# Substitutions in a minibinder against ribosomal protein bS6

The target was small ribosomal subunit protein bS6 from Candidatus Schekmanbacteria.

Target sequence: MKPYEILYIVRPDIDENTIEEKILTKVNQVVEKHNGEILKTEKWGLRKLAYNIKKHEDGYYILYQIKGNPALVTELERNFKINESILRFMTISLKEKDLKKNIAVVELPKEDEI

Starting binder sequence: SRYSRYLYLALQRLGMTEADFSRMSDRSLRERAEAARALLAAGVNNARELRRIYRAIERVRRRRAQ

All structures were computer models of the target with the binder, and all binding outcomes were predicted from them rather than measured.

1. Tyr3Lys and Leu14Ala: a far worse binder than the starting design, by prediction. In the binder's first helix, Tyr3 had rested on target Ile92, Leu94 and Asp98, and Leu14 on target Arg88 and Met90. The mutant could not be placed reliably on the target. Loss of nonpolar contact at both ends of the helix was a likely cause.

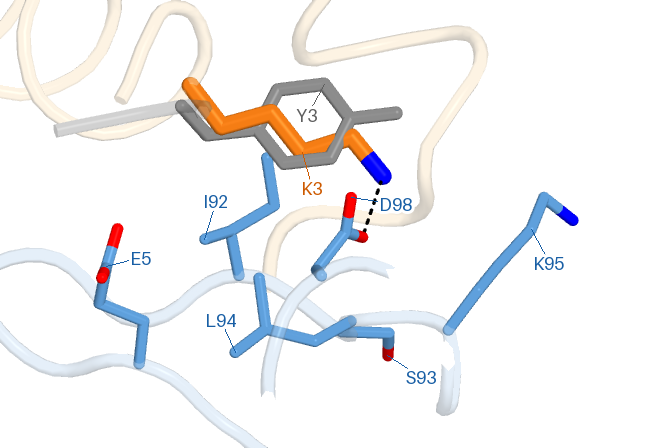
Binder Tyr3Lys near target Ile92, Leu94 and Asp98, with the old side chain gray, the new one orange and target residues blue. These views use one predicted model apiece and draw its polar contacts as dashes; the discussion ignores those that don't recur across predictions.

2. In the Ser4Arg and Gln12Pro mutant, the binder's predicted hold on the target was stronger. In the first helix, Ser4 had hydrogen-bonded to target Glu5 and touched Trp44; the longer Arg4 formed a salt bridge with target Glu42 and lay against Trp44, Leu63 and Val106. Gln12 had hydrogen-bonded to target Ala50, Tyr51 and Tyr61. Pro12 gave these up, but its backbone and that of binder Leu11 now bonded to target Arg88. Either change could have supplied the gain. This mutant became the incumbent.

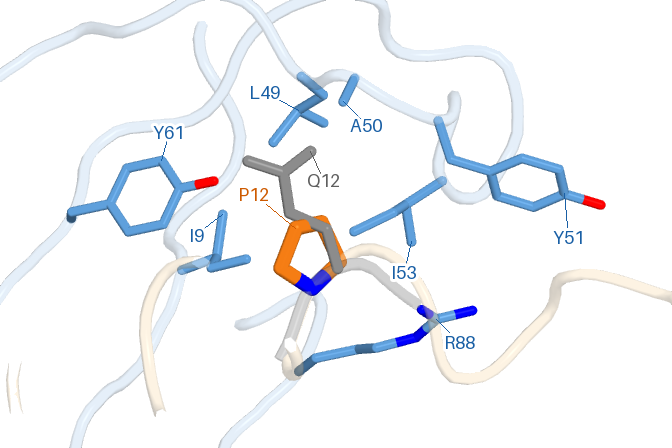
Binder Gln12Pro with target Ala50, Tyr51, Tyr61 and Arg88.

3. Arg4Asp and Leu11Ile on the binder: predicted binding sharply down against the incumbent. No dependable complex emerged. Aspartate put a negative charge where arginine had paired with target Glu42, probably turning attraction into repulsion. Binder Leu11 had nestled among target Leu7, Ile9, Arg88, Phe89 and Met90, where isoleucine, which branches closer to the backbone, may also have fitted poorly.

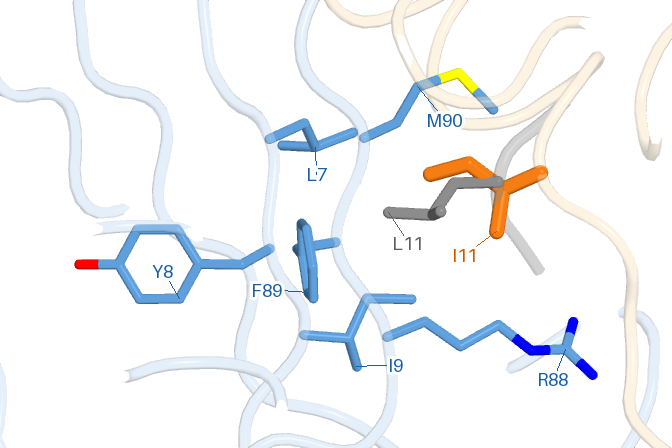
Binder Leu11Ile, overlaid on the incumbent's pose, among target Leu7, Ile9, Phe89 and Met90.

4. The modelled interaction between the target and the Ser1Asn and Tyr3Asn mutant suffered greatly. The binder's terminal Ser1 had hydrogen-bonded to target Glu5 through both backbone and side chain and touched Leu94, whereas Asn1 made no lasting contact. Asn3 still met target Ile92 but lost tyrosine's contact with Leu94. The salt bridge from binder Arg2 to target Asp98 also went. A new one from binder Arg4 to target Glu5 apparently could not offset the loosened terminus.

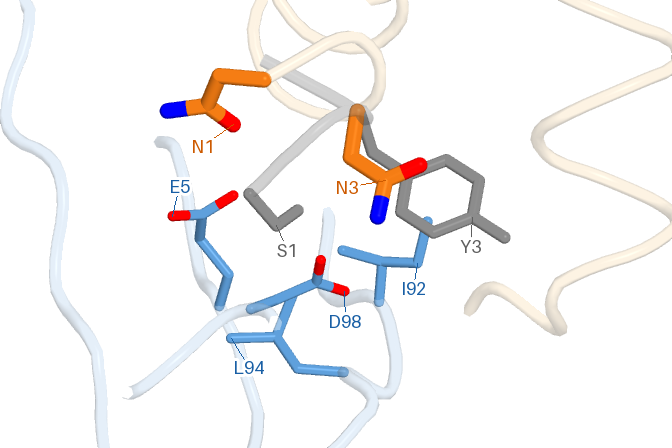
Binder Ser1Asn and Tyr3Asn near target Glu5, Ile92 and Leu94, with the earlier binder overlaid on the new pose.

5. The Ala42Val and Asn45Ser mutant showed essentially unchanged predicted binding. Val42, in the binder's third helix, touched target Ile92 as alanine had. In the following loop, Ser45 kept the backbone hydrogen bond to target Thr91, lost the packing against it and bonded to target Glu77. Elsewhere, binder Leu39 reached target Ile92, but the backbone bonds to target Arg88 disappeared. Gains and losses seemed to cancel, and the incumbent stayed.

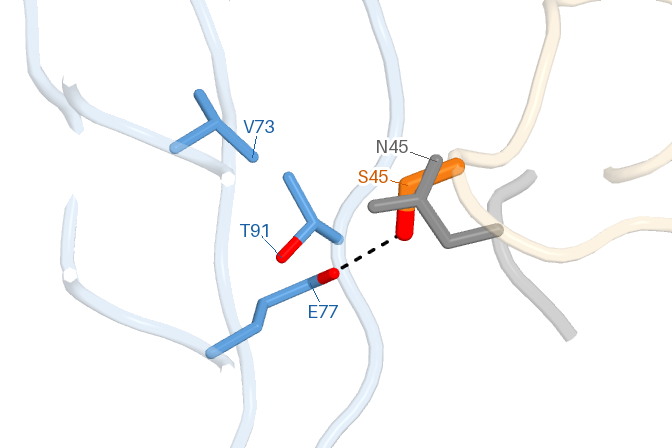
Binder Asn45Ser with target Val73, Glu77 and Thr91.

6. Arg4Leu and Tyr8Phe: a worse binder in the prediction. Leu4 preserved contact with target Trp44 and Leu63 but could not form the salt bridge to Glu42. One helical turn along, Phe8 stayed against target Arg47, Tyr61 and Pro109 and added Leu108, but lost tyrosine's hydrogen bond to Arg47 and its contact with Trp44. Nonpolar packing seemed an incomplete replacement for one or both polar interactions.

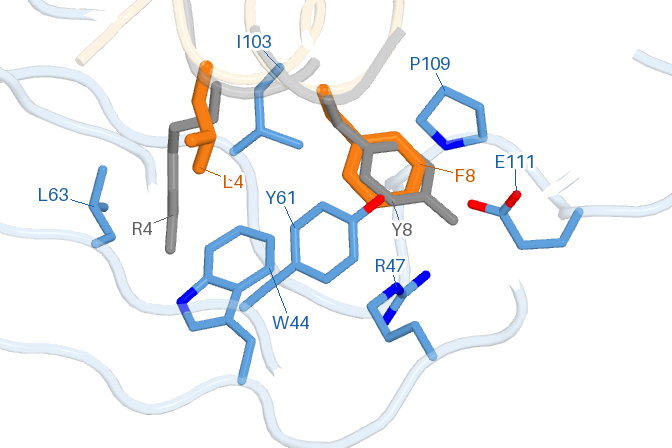
Binder Arg4Leu and Tyr8Phe with target Trp44, Arg47, Tyr61 and Leu63.

7. In the Gly15Ser, Met16Leu and Asp20Glu mutant, the binder's computed hold on the target was far weaker. All three original residues had engaged target Tyr51: Gly15 by a backbone hydrogen bond and Met16 by packing, both from the loop after the first helix, and Asp20 by a hydrogen bond from the second helix. The mutant had no trustworthy placement. Even these modest changes may have distorted the fit around that tyrosine.

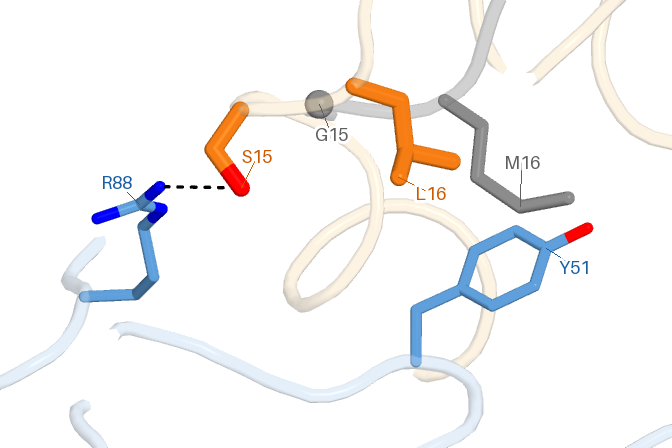
Binder Gly15Ser and Met16Leu with target Tyr51 and Arg88.

8. Ser1Asp, Val44Asn and Asn46Asp on the binder: predicted binding far below the incumbent's. Ser1 had bonded to target Glu5, while loop residues Val44 and Asn46 had covered target Met90, with Asn46 also bonding to the backbone of target Phe89. The model settled on no convincing arrangement. An acid beside target Glu5 and greater polarity over Met90 were both plausible liabilities.

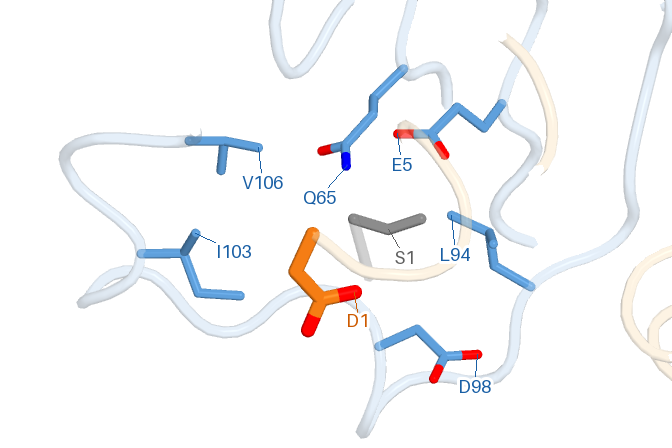
Binder Ser1Asp, overlaid on the incumbent's pose, near target Glu5, Leu94 and Asp98.

9. The predicted interaction between the target and the Ala10Met and Ser28Asn mutant benefited. Neither Ala10, in the first helix, nor Ser28, in the third, had kept a steady target contact in the incumbent. Met10 only grazed target Met90, Asn28 only brushed target Glu113 and Ile114, and binder Arg4 lost contact with target Val106. These contacts did not explain the gain. Both substitutions passed into the new incumbent.

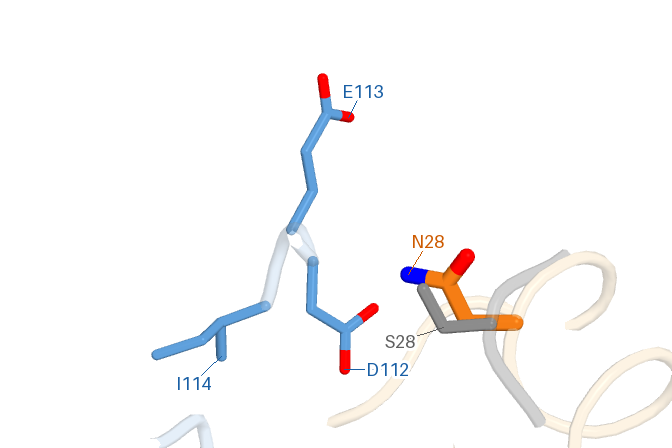
Binder Ser28Asn with target Asp112, Glu113 and Ile114.

10. The Arg2Tyr and Pro12Phe mutant showed much poorer predicted binding. Binder Arg2, just before the first helix, had formed a salt bridge with target Asp98, although it lay near the like charge of target Lys97. The Pro12 backbone had bonded to target Arg88. The mutant's position was uncertain, so the missing charge and crowding by a ring at position 12 remained only candidate causes.

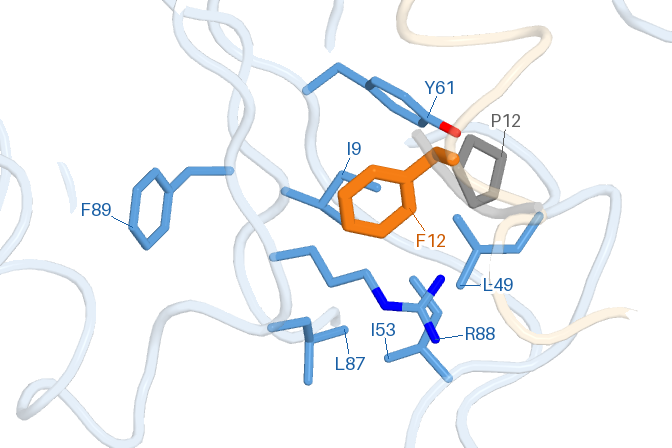
Binder Pro12Phe, overlaid on the incumbent's pose, near target Leu49, Ile53, Tyr61 and Arg88.

11. Arg13Lys and Met16Val: a far worse binder, as modelled. Arg13, late in the first helix, had formed a salt bridge with target Asp112; Lys13 lay against target Tyr51 instead. Val16 touched that tyrosine as methionine had, but binder Asp20 lost its hydrogen bond to it, and binder Leu11 and Pro12 lost theirs to target Arg88. The pair appeared to disturb neighboring bonds despite preserving charge and nonpolar character.

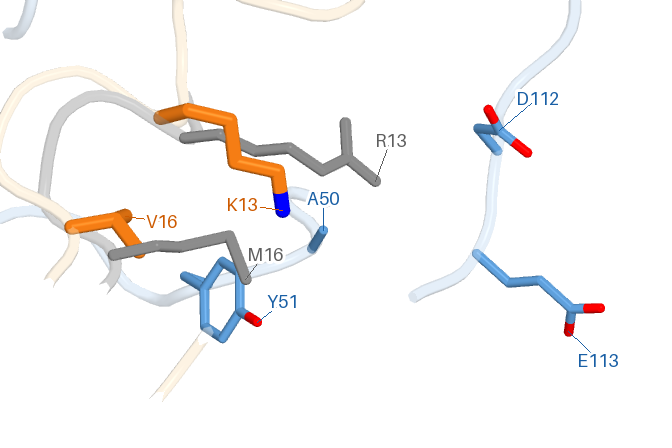
Binder Arg13Lys and Met16Val with target Tyr51 and Asp112.

12. In the Leu11Phe and Leu14Asp mutant, the binder's expected hold on the target was much weaker. Both leucines had pressed on target Arg88 and Met90, with Leu11 also reaching target Leu7, Ile9 and Phe89. No reliable binding mode was found. Phenylalanine may have been too bulky, and aspartate, despite the nearby arginine, probably suited the nonpolar surface of target Met90 poorly.

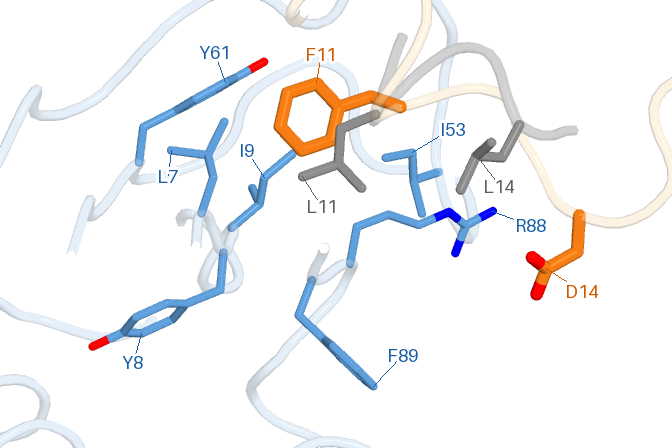
Binder Leu11Phe and Leu14Asp with target Leu7, Ile9, Arg88 and Phe89.

13. Gly43Leu and Asn45Lys on the binder: computed binding steeply down from the incumbent. These loop residues had paired backbone to backbone with a target strand, Gly43 with target Ser93 and Asn45 with target Thr91. Asn45 had also bonded to target Glu77. The mutant could not be positioned with confidence. Since serine at 45 had been tolerated in mutant 5, suspicion fell on the loss of glycine's backbone freedom or on lysine's length and charge.

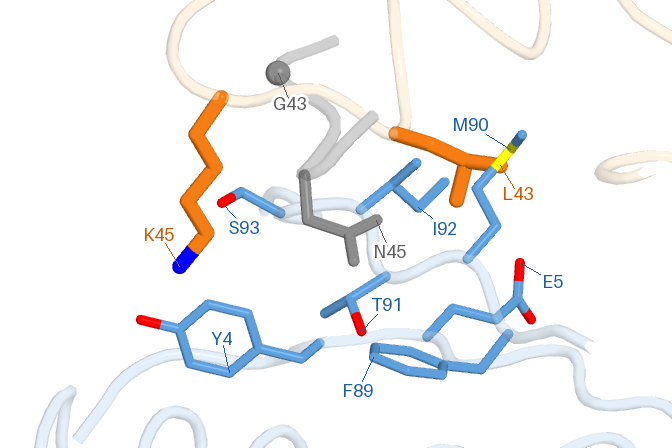
Binder Gly43Leu and Asn45Lys, overlaid on the incumbent's pose, beside target Thr91, Ile92 and Ser93.

14. The modelled interaction between the target and the Tyr3Phe, Leu9Val and Ala42Val mutant benefited. Phe3 kept tyrosine's contacts with target Ile92 and Leu94, suggesting that the hydroxyl was dispensable. Val9, in the first helix, gave up a marginal contact with target Asp112. Val42 sat against target Ile92, whereas the incumbent's alanine had only skimmed target Ser93, and binder Leu50 gained contact with target Met90. Better nonpolar coverage was plausible, but Ala42Val had brought no net gain in mutant 5 and could not be credited alone. This mutant became the incumbent.

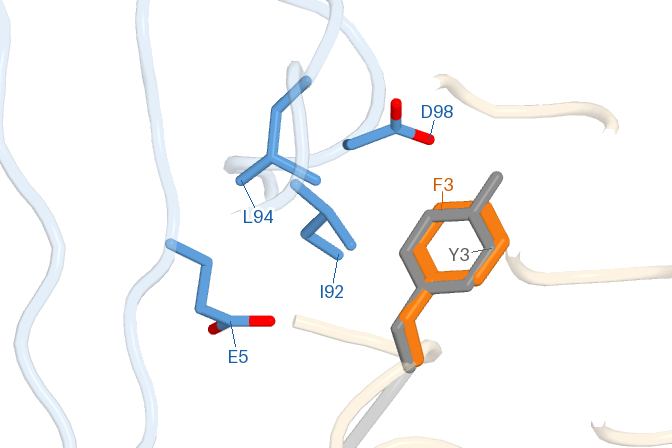
Binder Tyr3Phe with target Glu5, Ile92, Leu94 and Asp98.

15. The Leu7Lys and Arg13His mutant showed far poorer computed binding. Binder Leu7, midway along the first helix, had lain on target Glu5, Leu7, Met90 and Ile92. Lys7 kept those contacts, and both it and binder Arg4 formed salt bridges with target Glu5, while binder Ser1 lost its contacts with target Glu5 and Leu94. Position 13 touched the target only lightly before and after. Burying a charge and displacing the terminus probably cost more than the salt bridges returned.

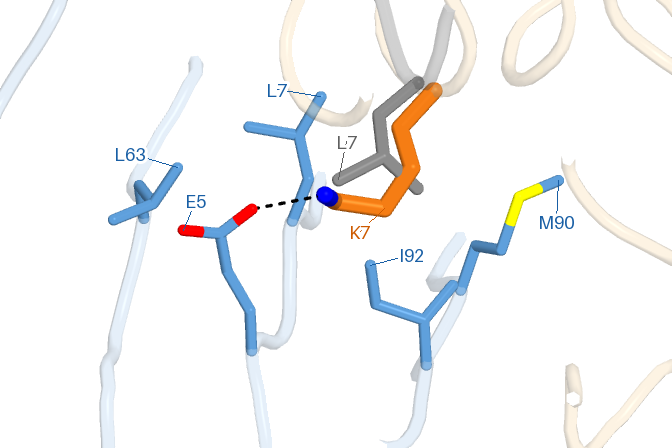
Binder Leu7Lys with target Glu5, Leu7, Met90 and Ile92.

16. Pro12Leu and Leu14Ser: a much worse binder, by prediction. Both original residues had met target Arg88, Pro12 through a backbone hydrogen bond and Leu14 through packing that extended to target Met90. The mutant gave no credible complex. Small, polar serine may have left that patch uncovered, or replacing proline may have altered the local shape of the helix.

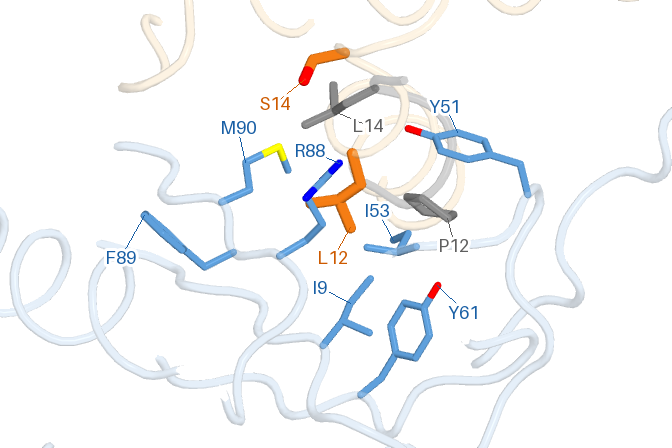
Binder Pro12Leu and Leu14Ser with target Tyr51, Arg88 and Met90.

17. In the Arg32Asn and Gly43Ala mutant, the binder's predicted hold on the target was far weaker. Arg32, in the third helix, had hydrogen-bonded to the backbone of target Ile114, and Gly43 to that of target Ser93. How the mutant would sit was unresolved. Asparagine may have been too short to reach the target's acidic tail, and even a methyl group at 43 may have strained the loop.

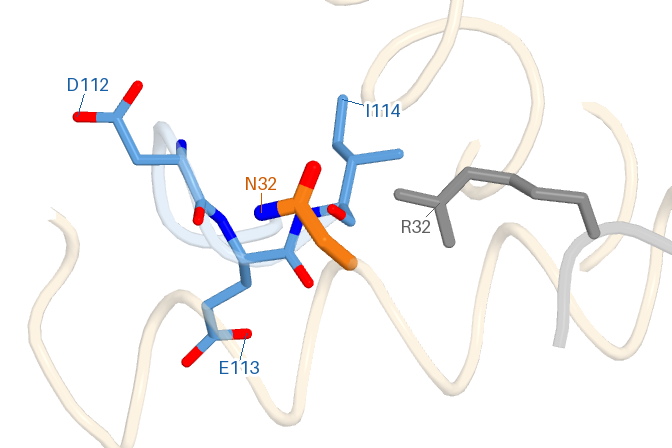
Binder Arg32Asn, overlaid on the incumbent's pose, near target Asp112, Glu113 and Ile114.

18. Leu11Phe and Val42Leu on the binder: modelled binding heavily down against the incumbent. Leu11 had filled the site formed by target Leu7 to Ile9 and Arg88 to Met90, and Val42 had rested on target Ile92. No well-defined complex resulted. Both substitutions kept nonpolar character but added volume, which suggested crowding; phenylalanine at 11 had also been part of the large loss in mutant 12.

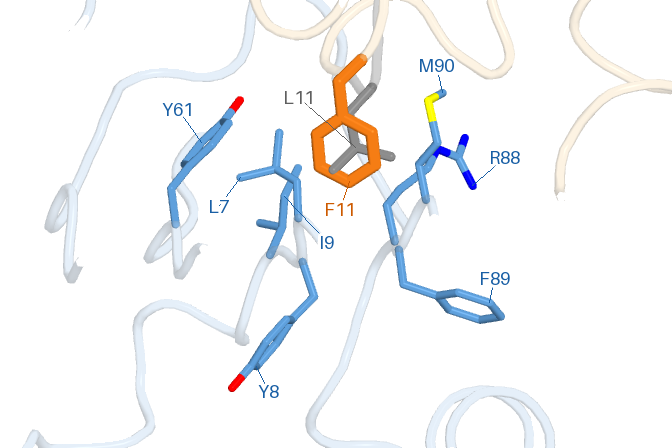
Binder Leu11Phe with target Leu7, Ile9, Tyr61, Phe89 and Met90.

19. The predicted interaction between the target and the Leu7Asn and Leu11Val mutant suffered severely. The two binder leucines, a turn apart, had together covered target Leu7, Ile9, Met90 and Ile92. The mutant found no reliable seat on the target. A polar amide at one position and a shorter side chain at the other probably eroded the hydrophobic center of the interface.

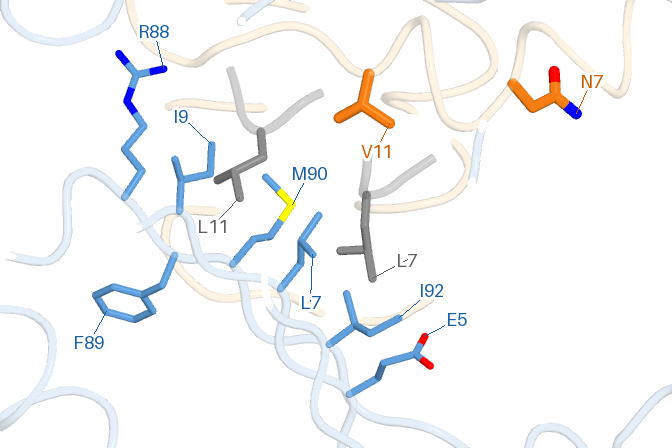
Binder Leu7Asn and Leu11Val, overlaid on the incumbent's pose, with target Leu7, Ile9, Met90 and Ile92.

The best design overall was mutant 14, which carried Tyr3Phe, Ser4Arg, Leu9Val, Ala10Met, Gln12Pro, Ser28Asn and Ala42Val. It was predicted to bind far better than the starting design, and its interface was modelled with confidence.

Final binder sequence: SRFRRYLYVMLPRLGMTEADFSRMSDRNLRERAEAARALLAVGVNNARELRRIYRAIERVRRRRAQ

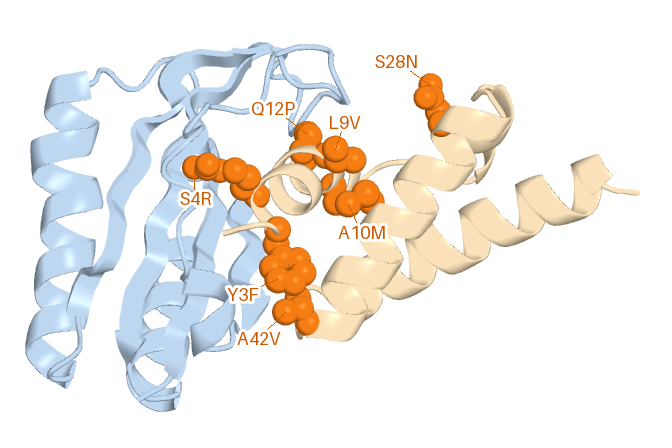
The whole final complex, with the target pale blue, the binder pale orange and the side chains that differ from the start as orange spheres.

Because substitutions always came in groups, preferences at single positions remained inferences. The predictions favored a nonpolar helical face over target Leu7, Ile9, Met90, Ile92 and Leu94, built from an aromatic ring at binder position 3 and leucines at 7, 11 and 14. Binder Val42, Val44 and Leu50 extended that cover.

Around this center, they favored well-placed polar partners: binder Ser1 for target Glu5, binder Arg2 for target Asp98, binder Arg4 for target Glu42, and binder Tyr8 for target Arg47. The preferred design also had Pro12, with its backbone bonded to target Arg88, and gathered Gly15, Met16 and Asp20 around target Tyr51. Its Arg32 reached the target's tail, and its Gly43 and Asn45 paired with the backbone of target Ser93 and Thr91, with serine apparently tolerated at 45.

The predictions disfavored mutants that put charged or polar side chains on the nonpolar face, changed the size or branching of binder Leu11, or replaced the loop glycines or interface arginines. A new salt bridge or a conservative substitution was no assurance of better predicted binding when neighboring hydrogen bonds were lost.